# Minibinder edits against a DUF1330 domain-containing protein

The target was a DUF1330 domain-containing protein from Desulfobacterales.

Target sequence: MAFIEPTGRQLKKLSEMKHEGPIVMVNLLKLKKGGGQESYAKYSDASLKIVQKIGGRVIYFGKYMMPVIGDGDWDGVLLVEYPSIEAFFEMVNSPEYKATVHHRSEALEDSRLWATRPIA

Starting binder sequence: SDEYFEVMAKILIFLLSLGDKVDESIYNFGLDLGMSPEQADRFRKAFKKAYRKNRDRFNAMSPEEALAYFQALKRRLFGQ

This is the structural model for those sequences.
Amino acid sequence: MAFIEPTGRQLKKLSEMKHEGPIVMVNLLKLKKGGGQESYAKYSDASLKIVQKIGGRVIYFGKYMMPVIGDGDWDGVLLVEYPSIEAFFEMVNSPEYKATVHHRSEALEDSRLWATRPIA
Amino acid sequence: SDEYFEVMAKILIFLLSLGDKVDESIYNFGLDLGMSPEQADRFRKAFKKAYRKNRDRFNAMSPEEALAYFQALKRRLFGQ
């Protein structure tokens, strides 16, 4: 079963969390073969501009190698820091993001997106 | 700022390392660096040829090194 897009329920739960300060979104990405790379590049081009505008930044990008413990089959791991939960929602609710998010959905065979809080 | 270009440069190299095409996006990156359409097409071809000759070099680059490479390639090809 593939997981590409967040549910309204999970977004609502995130929006209701009482957390002040930055968050880090952990992205696990598996791209579709035959065109997934181009679609993800288009999404990245548009979304990175939005991320920068709202004060976020990419703090890590790694090519998946292998599972040392457990299983998994991914292409990449991307960590994006946002200055707050509110900044993340400012991005995802923006017209600019809504115009490009279909490129992400078209690019991915599977994904995970985890909200985390940095521990000093 | 250079941060956008640095991250985008590494994303393009990462995607290219997955073994499929990102030709349109490499071309658009050239346009964003200030190249004409003809220049961006030549830039795309030159980079892909260089990538095929030494994939490990590019895959090991930091974001800063990747952007510096693309800027140097532009200067080498077009004097800018």
């Amino acid at each position: 079963m593939a997981f590409i897009e967040p549910t309204g329920r999970q977004l609502k739960k995130l929006s209701e969390m009482k957390h002040e300060g930055p968050i880090v979104m952990v992205n696990l990405l598996k791209l579709k073969k035959g065109g997934g790379q181009e679609s993800y590049a288009k999404y990245s081009d548009a979304s990175l501009k939005i991320v920068q505008k709202i004060g976020g930044r990419v703090i890590y990008f790694g090519k998946y190698m292998m599972p040392v413990i457990g299983d998994g089959d991914w292409d990449g791991v991307l960590l994006v820091e946002y200055p707050s939960i509110e900044a993340f929602f400012e991005m995802v609710n923006s017209p600019e993001y809504k115009a490009t998010v279909h490129h992400r959905s078209e690019a991915l065979e599977d994904s995970r997106l985890w909200a985390t809080r940095p521990i000093a | 700022s250079d941060e956008y270009f640095e991250v985008m440069a590494k994303i393009l190299i990462f995607l290219l390392s997955l073994g499929d095409k990102v030709d349109e996006s490499i071309y658009n990156f050239g346009l964003d660096l200030g190249m004409s359409p003809e220049q961006a097409d030549r830039f795309r071809k030159a980079f892909k040829k260089a990538y095929r000759k030494n994939r490990d070099r590019f895959n090991a680059m930091s974001p800063e090194e990747a952007l510096a490479y693309f800027q140097a390639l532009k200067r080498r090809l077009f004097g800018q």

All structures and outcomes here came from a prediction model, and no binding was measured.

## Round 1: leucine 15 to glutamine

Changing the binder's leucine 15 to glutamine gave a far poorer predicted binder. In the parent sequence this leucine, on the first helix, rested against the target's Gln37, Tyr40 and Ala41. With glutamine, the model could not place the binder reliably. A polar amide was probably ill suited to covering an aromatic ring and a methyl group. The edit was dropped.

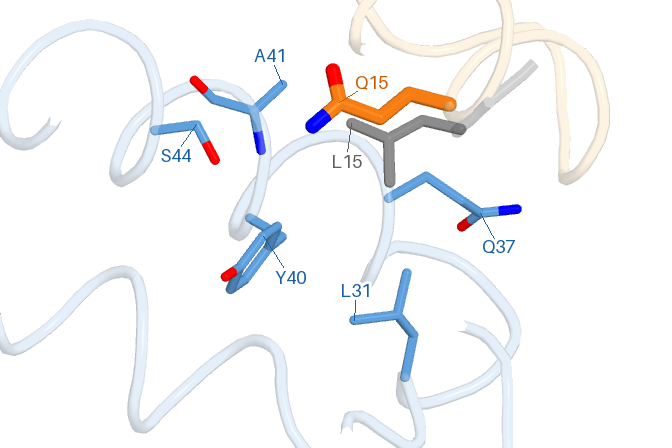
Leucine 15 to glutamine beside the target's Leu31, Gln37, Tyr40, Ala41 and Ser44, with the old side chain gray, the new one orange and target residues blue. In every panel, a dashed line is a polar contact in that particular model; the text goes by what most predictions agree on, which may be fewer bonds.

## Round 2: phenylalanine 14 to proline

With proline in place of phenylalanine 14, the binder was much less likely to bind, by the model, and Phe14 stayed. Its ring had reached from the first helix to the target's Phe61, Lys63, Asp75 and Gly76, all on strands. The variant had no dependable docked position. Proline removes the ring and also disrupts helical hydrogen bonding, and either could have contributed.

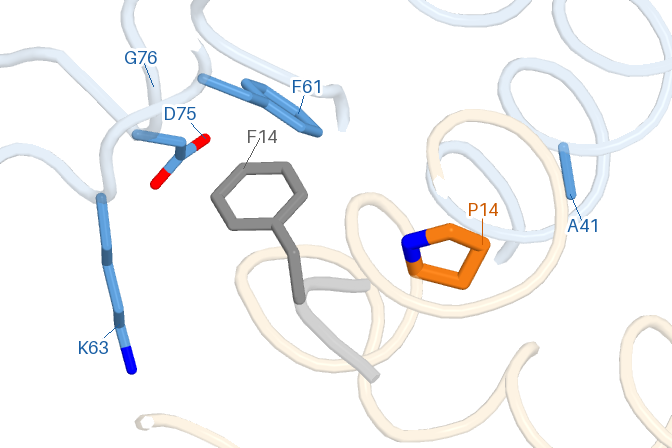
Phenylalanine 14 to proline, with the variant laid onto the earlier pose near the target's Phe61, Lys63, Asp75 and Gly76.

## Round 3: aspartate 32 to serine

Replacing aspartate 32 with serine made a better predicted binder. The aspartate, on the binder's second helix, had sat close to the target's Asp45, bringing two negative charges together. Serine made no lasting contact with the target, so the gain probably came from relieving that repulsion. This variant became the parent sequence.

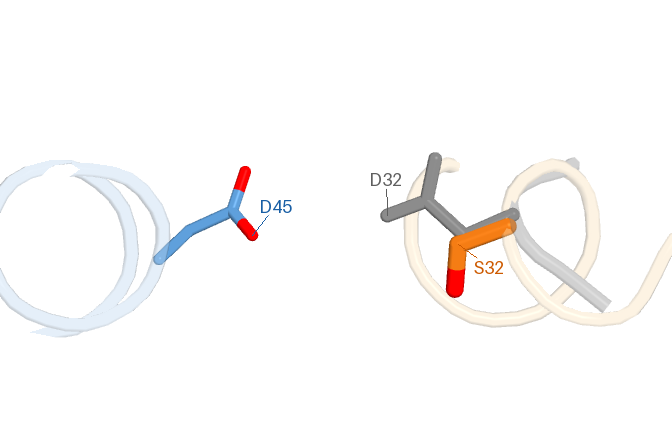
Aspartate 32 to serine, shown with the target's Asp45.

## Round 4: leucine 18 to phenylalanine

Leucine 18 to phenylalanine left the design about as likely to bind, by the model. Leu18, on the first helix, had touched the target's Gln37 and Asp75. The ring kept both, reached the target's Leu31 and Lys63, and came with a backbone hydrogen bond to Gln37. The binder's Leu15 also met Leu31. These extra contacts brought no clear benefit, and leucine was retained.

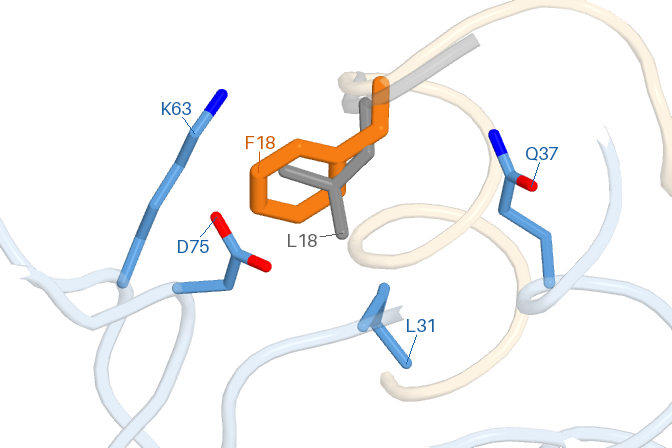
Leucine 18 to phenylalanine among the target's Leu31, Gln37, Lys63 and Asp75.

## Round 5: lysine 21 to asparagine

Swapping lysine 21 for asparagine produced an equally good predicted binder, or nearly so. The lysine, in the loop after the binder's first helix, had leaned on the target's Gly34, whereas asparagine only grazed Glu38. The Gly34 contact seemed dispensable. The parent sequence was unchanged.

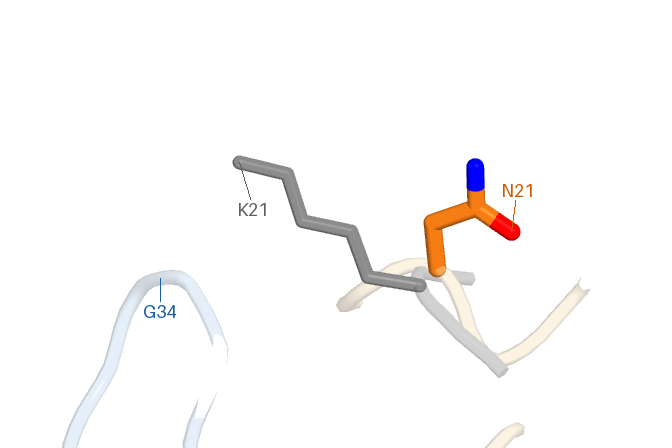
Lysine 21 to asparagine next to the target's Gly34.

## Round 6: phenylalanine 14 to histidine

Phenylalanine 14 to histidine made binding far less likely, by the model, and was rejected. The binder docked differently, with His14 against the target's helical Asp45 and Leu48 instead of the strand patch around Phe61. Histidine fits a helix better than proline but is smaller and more polar than phenylalanine. Together, the two variants suggested that the patch needed a large nonpolar ring.

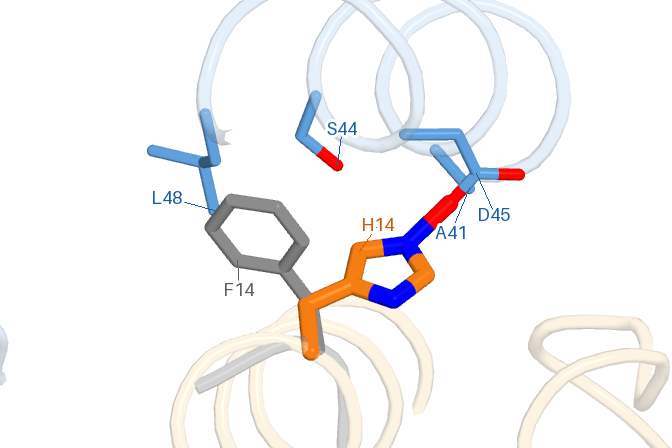
Phenylalanine 14 to histidine, with the old binder laid onto the new pose near the target's Ala41, Ser44, Asp45 and Leu48.

## Round 7: isoleucine 11 to phenylalanine

A much poorer predicted binder resulted from changing isoleucine 11 to phenylalanine. Ile11, on the first helix, had fitted against the target's Ser44 and Phe61, and the ring added Leu48 and Leu78. However, the binder's Tyr4 and Val7 both lost the target's Leu48, and Tyr4 lost its hydrogen bond to Asp45. New contacts from the binder's Tyr4, Lys10 and Phe14 to the target's Gln52, Phe61 and Gly62, respectively, did not compensate. The bulkier residue probably displaced the helix, and Ile11 stayed.

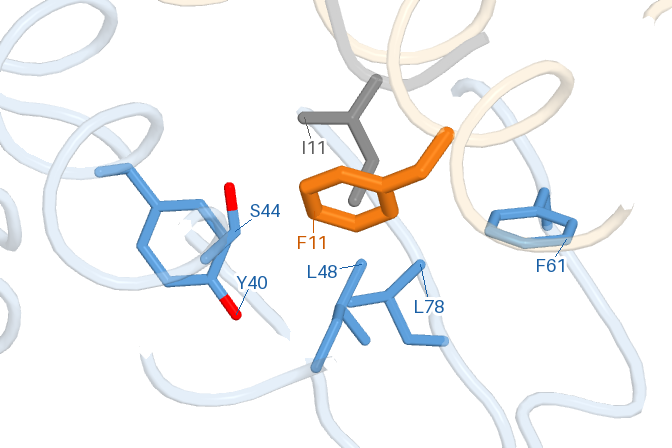
Isoleucine 11 to phenylalanine amid the target's Tyr40, Ser44, Leu48, Phe61 and Leu78.

## Round 8: valine 22 to tyrosine

After valine 22 was changed to tyrosine, the design was less likely to bind, by the model. This loop residue had rested on the target's Gln37. Tyrosine touched both Gln37 and Glu38, and the binder's Ser17 gained a backbone hydrogen bond to the target's Lys63. The contacts did not explain the decline, and the edit was discarded.

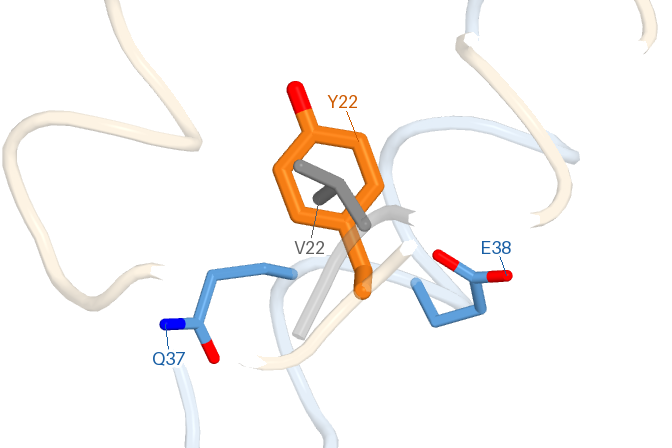
Valine 22 to tyrosine beside the target's Gln37 and Glu38.

## Round 9: lysine 10 to tryptophan

Lysine 10 to tryptophan gave a predicted binder on a par with the parent sequence. The lysine, on the first helix, had no consistent target contact. Tryptophan lay against the target's Phe61, and the binder's Leu18 picked up the target's Leu31. With Ile11 and Phe14 of the binder already on Phe61, another ring may have had little to add. It was not kept.

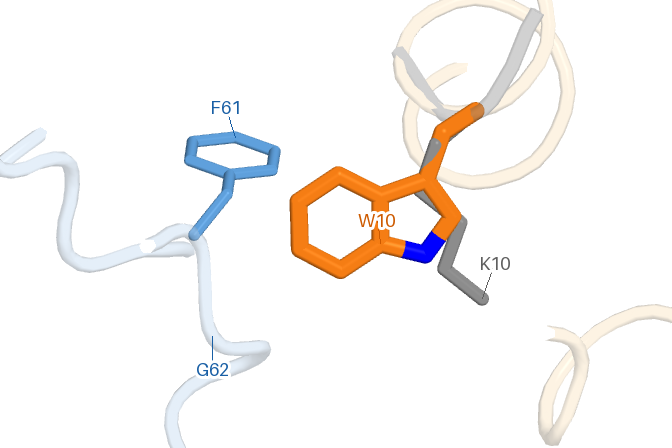
Lysine 10 to tryptophan near the target's Phe61 and Gly62.

## Round 10: glutamate 24 to glutamine

By the model, changing glutamate 24 to glutamine made binding neither more nor less likely. Near the start of the binder's second helix, Glu24 had formed a salt bridge with the target's Lys42 while sitting close to the like-charged Glu38. Glutamine removed both interactions and preserved the backbone hydrogen bond to Glu38. The lost attraction and lost repulsion may have cancelled. Glu24 remained.

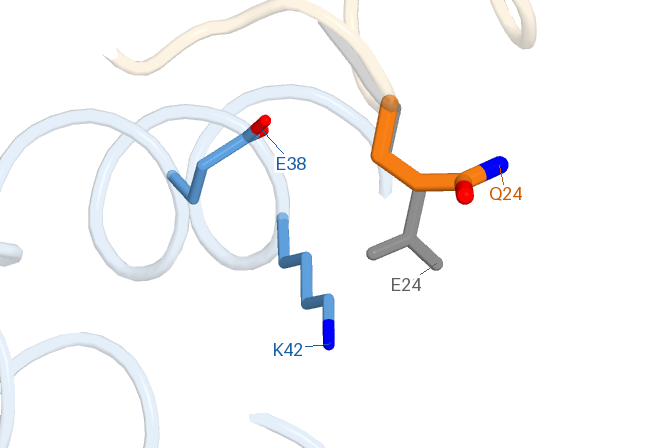
Glutamate 24 to glutamine with the target's Glu38 and Lys42.

## Round 11: leucine 18 to isoleucine

With isoleucine replacing leucine 18, the design was a comparable predicted binder, and the edit was set aside. Isoleucine held on to the target's Gln37 and Asp75, adding contact with Leu31 and a backbone hydrogen bond to Gln37. The binder's Ser17 also made a backbone hydrogen bond to the target's Lys63. As with phenylalanine, the site appeared indifferent to the exact shape.

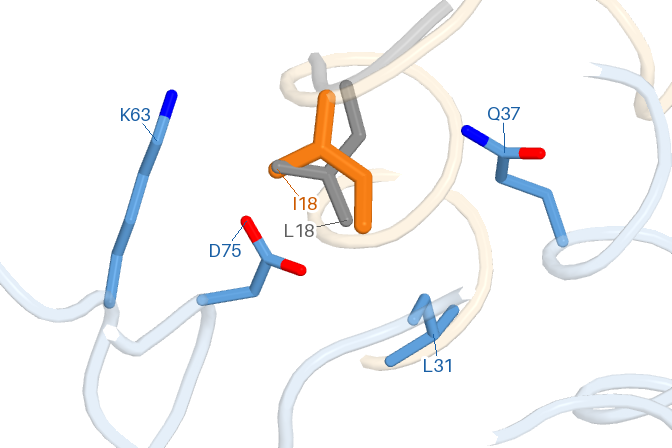
Leucine 18 to isoleucine among the target's Leu31, Gln37, Lys63 and Asp75.

## Round 12: aspartate 23 to glutamate

Lengthening aspartate 23 to glutamate barely changed how likely the design was to bind, by the model. Both residues, at the start of the binder's second helix, hydrogen bonded to the target's Glu38 through their backbone, which probably explained why side-chain length mattered little. Asp23 stayed.

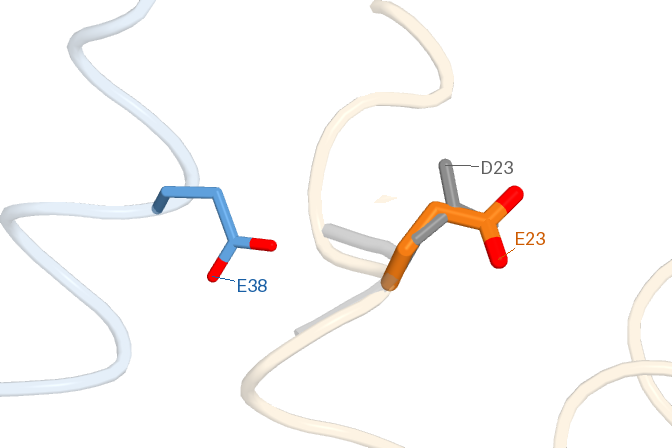
Aspartate 23 to glutamate next to the target's Glu38.

## Round 13: leucine 18 to tyrosine

Leucine 18 to tyrosine yielded neither a better nor a poorer predicted binder. Tyrosine made the same contacts as phenylalanine had, plus hydrogen bonds to the backbone and side chain of the target's Asp75. The binder's Leu15 reached the target's Leu31, and its Lys21 formed a backbone-to-backbone hydrogen bond with Glu38. Leucine apparently already supplied what this site needed, and it remained in the parent sequence.

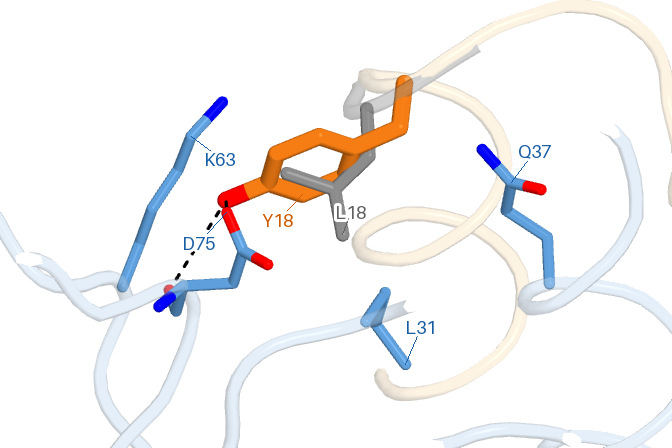
Leucine 18 to tyrosine among the target's Leu31, Gln37, Lys63 and Asp75.

## Round 14: methionine 8 to arginine

Arginine in place of methionine 8 made the design more likely to bind, by the model. Met8, on the first helix, had spread across the target's Ala41, Ser44, Asp45 and Leu48. Arginine contacted only Asp45 but formed a salt bridge with it, while the binder's Tyr4 moved its hydrogen bond from that residue's side chain to its backbone. Pairing the charge seemingly outweighed the lost packing. Arg8 joined Ser32 in the parent sequence.

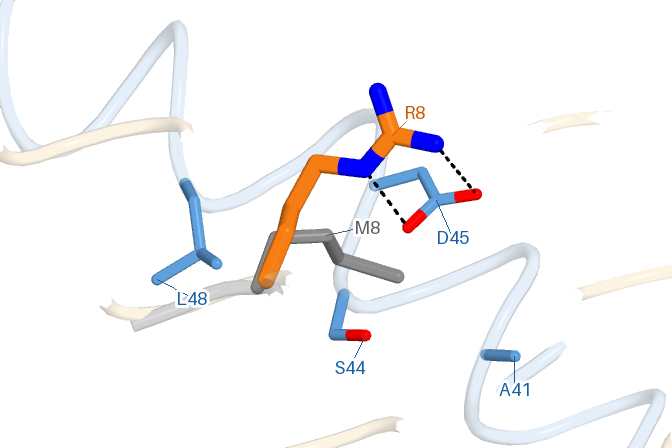
Methionine 8 to arginine facing the target's Ala41, Ser44, Asp45 and Leu48.

## Round 15: serine 25 to tyrosine

Serine 25 to tyrosine produced a far poorer predicted binder and was not carried forward. Ser25, on the second helix, had hydrogen bonded to the target's Glu38 through both backbone and side chain. Tyrosine instead lay on Ala41 and Asp45, hydrogen bonding to the latter. The binder's residues 23 to 25 all lost their backbone bonds to Glu38, and its Leu15 left the target's Tyr40, although its Ser17 gained packing on Lys63. The ring probably pushed this end of the helix away.

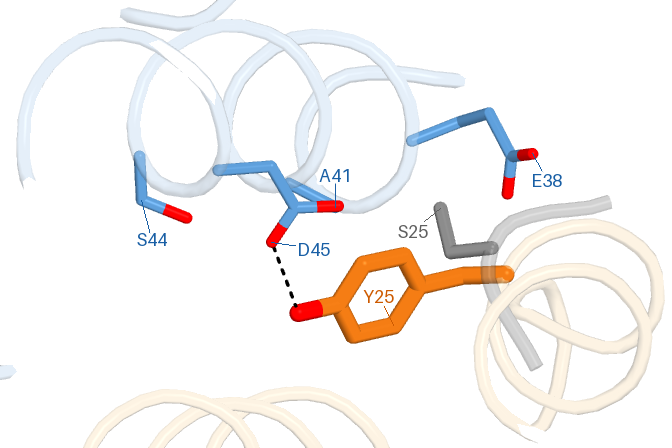
Serine 25 to tyrosine near the target's Glu38, Ala41, Ser44 and Asp45.

## Round 16: glycine 19 to aspartate

The design was roughly as likely to bind, by the model, after glycine 19 became aspartate. In the binder's loop, glycine had just brushed the target's Gln37, and aspartate brushed Gly34 as well. With so little contact, the charge probably had little to act on. Gly19 was retained.

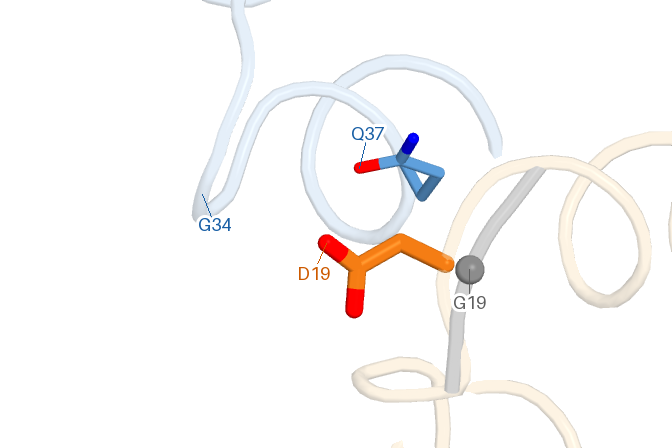
Glycine 19 to aspartate beside the target's Gly34 and Gln37.

## Round 17: serine 25 to alanine

Trimming serine 25 to alanine gave a better predicted binder, and the edit was kept. The side-chain hydrogen bond to the target's Glu38 disappeared, but the backbone bond survived. The lost bond did not explain the gain, though alanine's preference for helices may have helped. Alongside the tyrosine result, this suggested that the position needed a small residue that let the backbone approach Glu38.

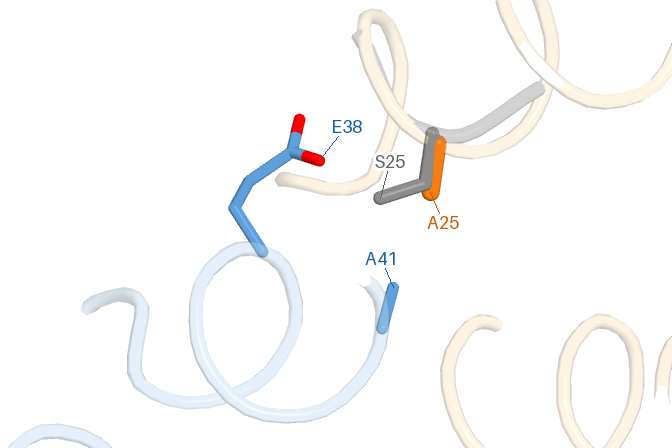
Serine 25 to alanine with the target's Glu38 and Ala41.

## The resulting design

The best design combined aspartate 32 to serine, methionine 8 to arginine and serine 25 to alanine. It was a far better predicted binder than the starting sequence, with a confidently modelled interface.

Final binder sequence: SDEYFEVRAKILIFLLSLGDKVDEAIYNFGLSLGMSPEQADRFRKAFKKAYRKNRDRFNAMSPEEALAYFQALKRRLFGQ

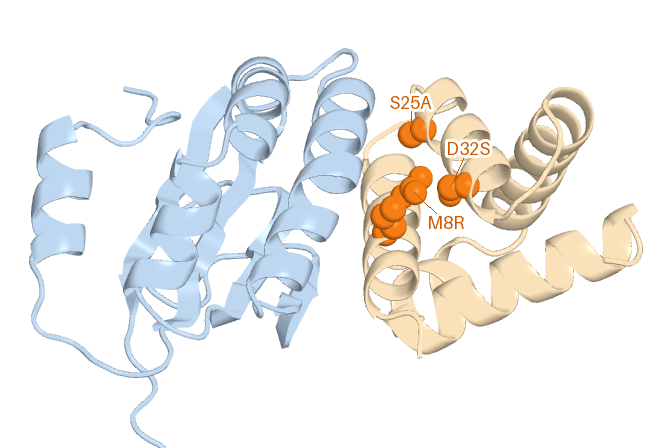
The whole final complex, with the target pale blue, the binder pale orange and side chains that differ from the start as orange spheres.

## What the target wanted from a binder

The predictions favored a nonpolar face on the binder's first helix: Phe14 on the target's strands around Phe61, Leu15 on Tyr40 and Ala41, and the moderately sized Ile11 between helix and strand. More polar residues at 14 or 15, proline at 14 and an aromatic ring at 11 all fared far worse. The binder's Tyr4 and Val7 covered the target's Leu48 but were never varied.

Near the target's Asp45, the model preferred a positive side chain at binder position 8 and a neutral one over an acid at 32. The target's Glu38 was held by the backbone of binder residues 23 to 25, which worked best with a small alanine at 25. Tyrosine was disfavored there and at 22. Binder positions 10, 18, 19, 21, 23 and 24 tolerated the edits tried, but added contacts at those sites did not by themselves make a better predicted binder.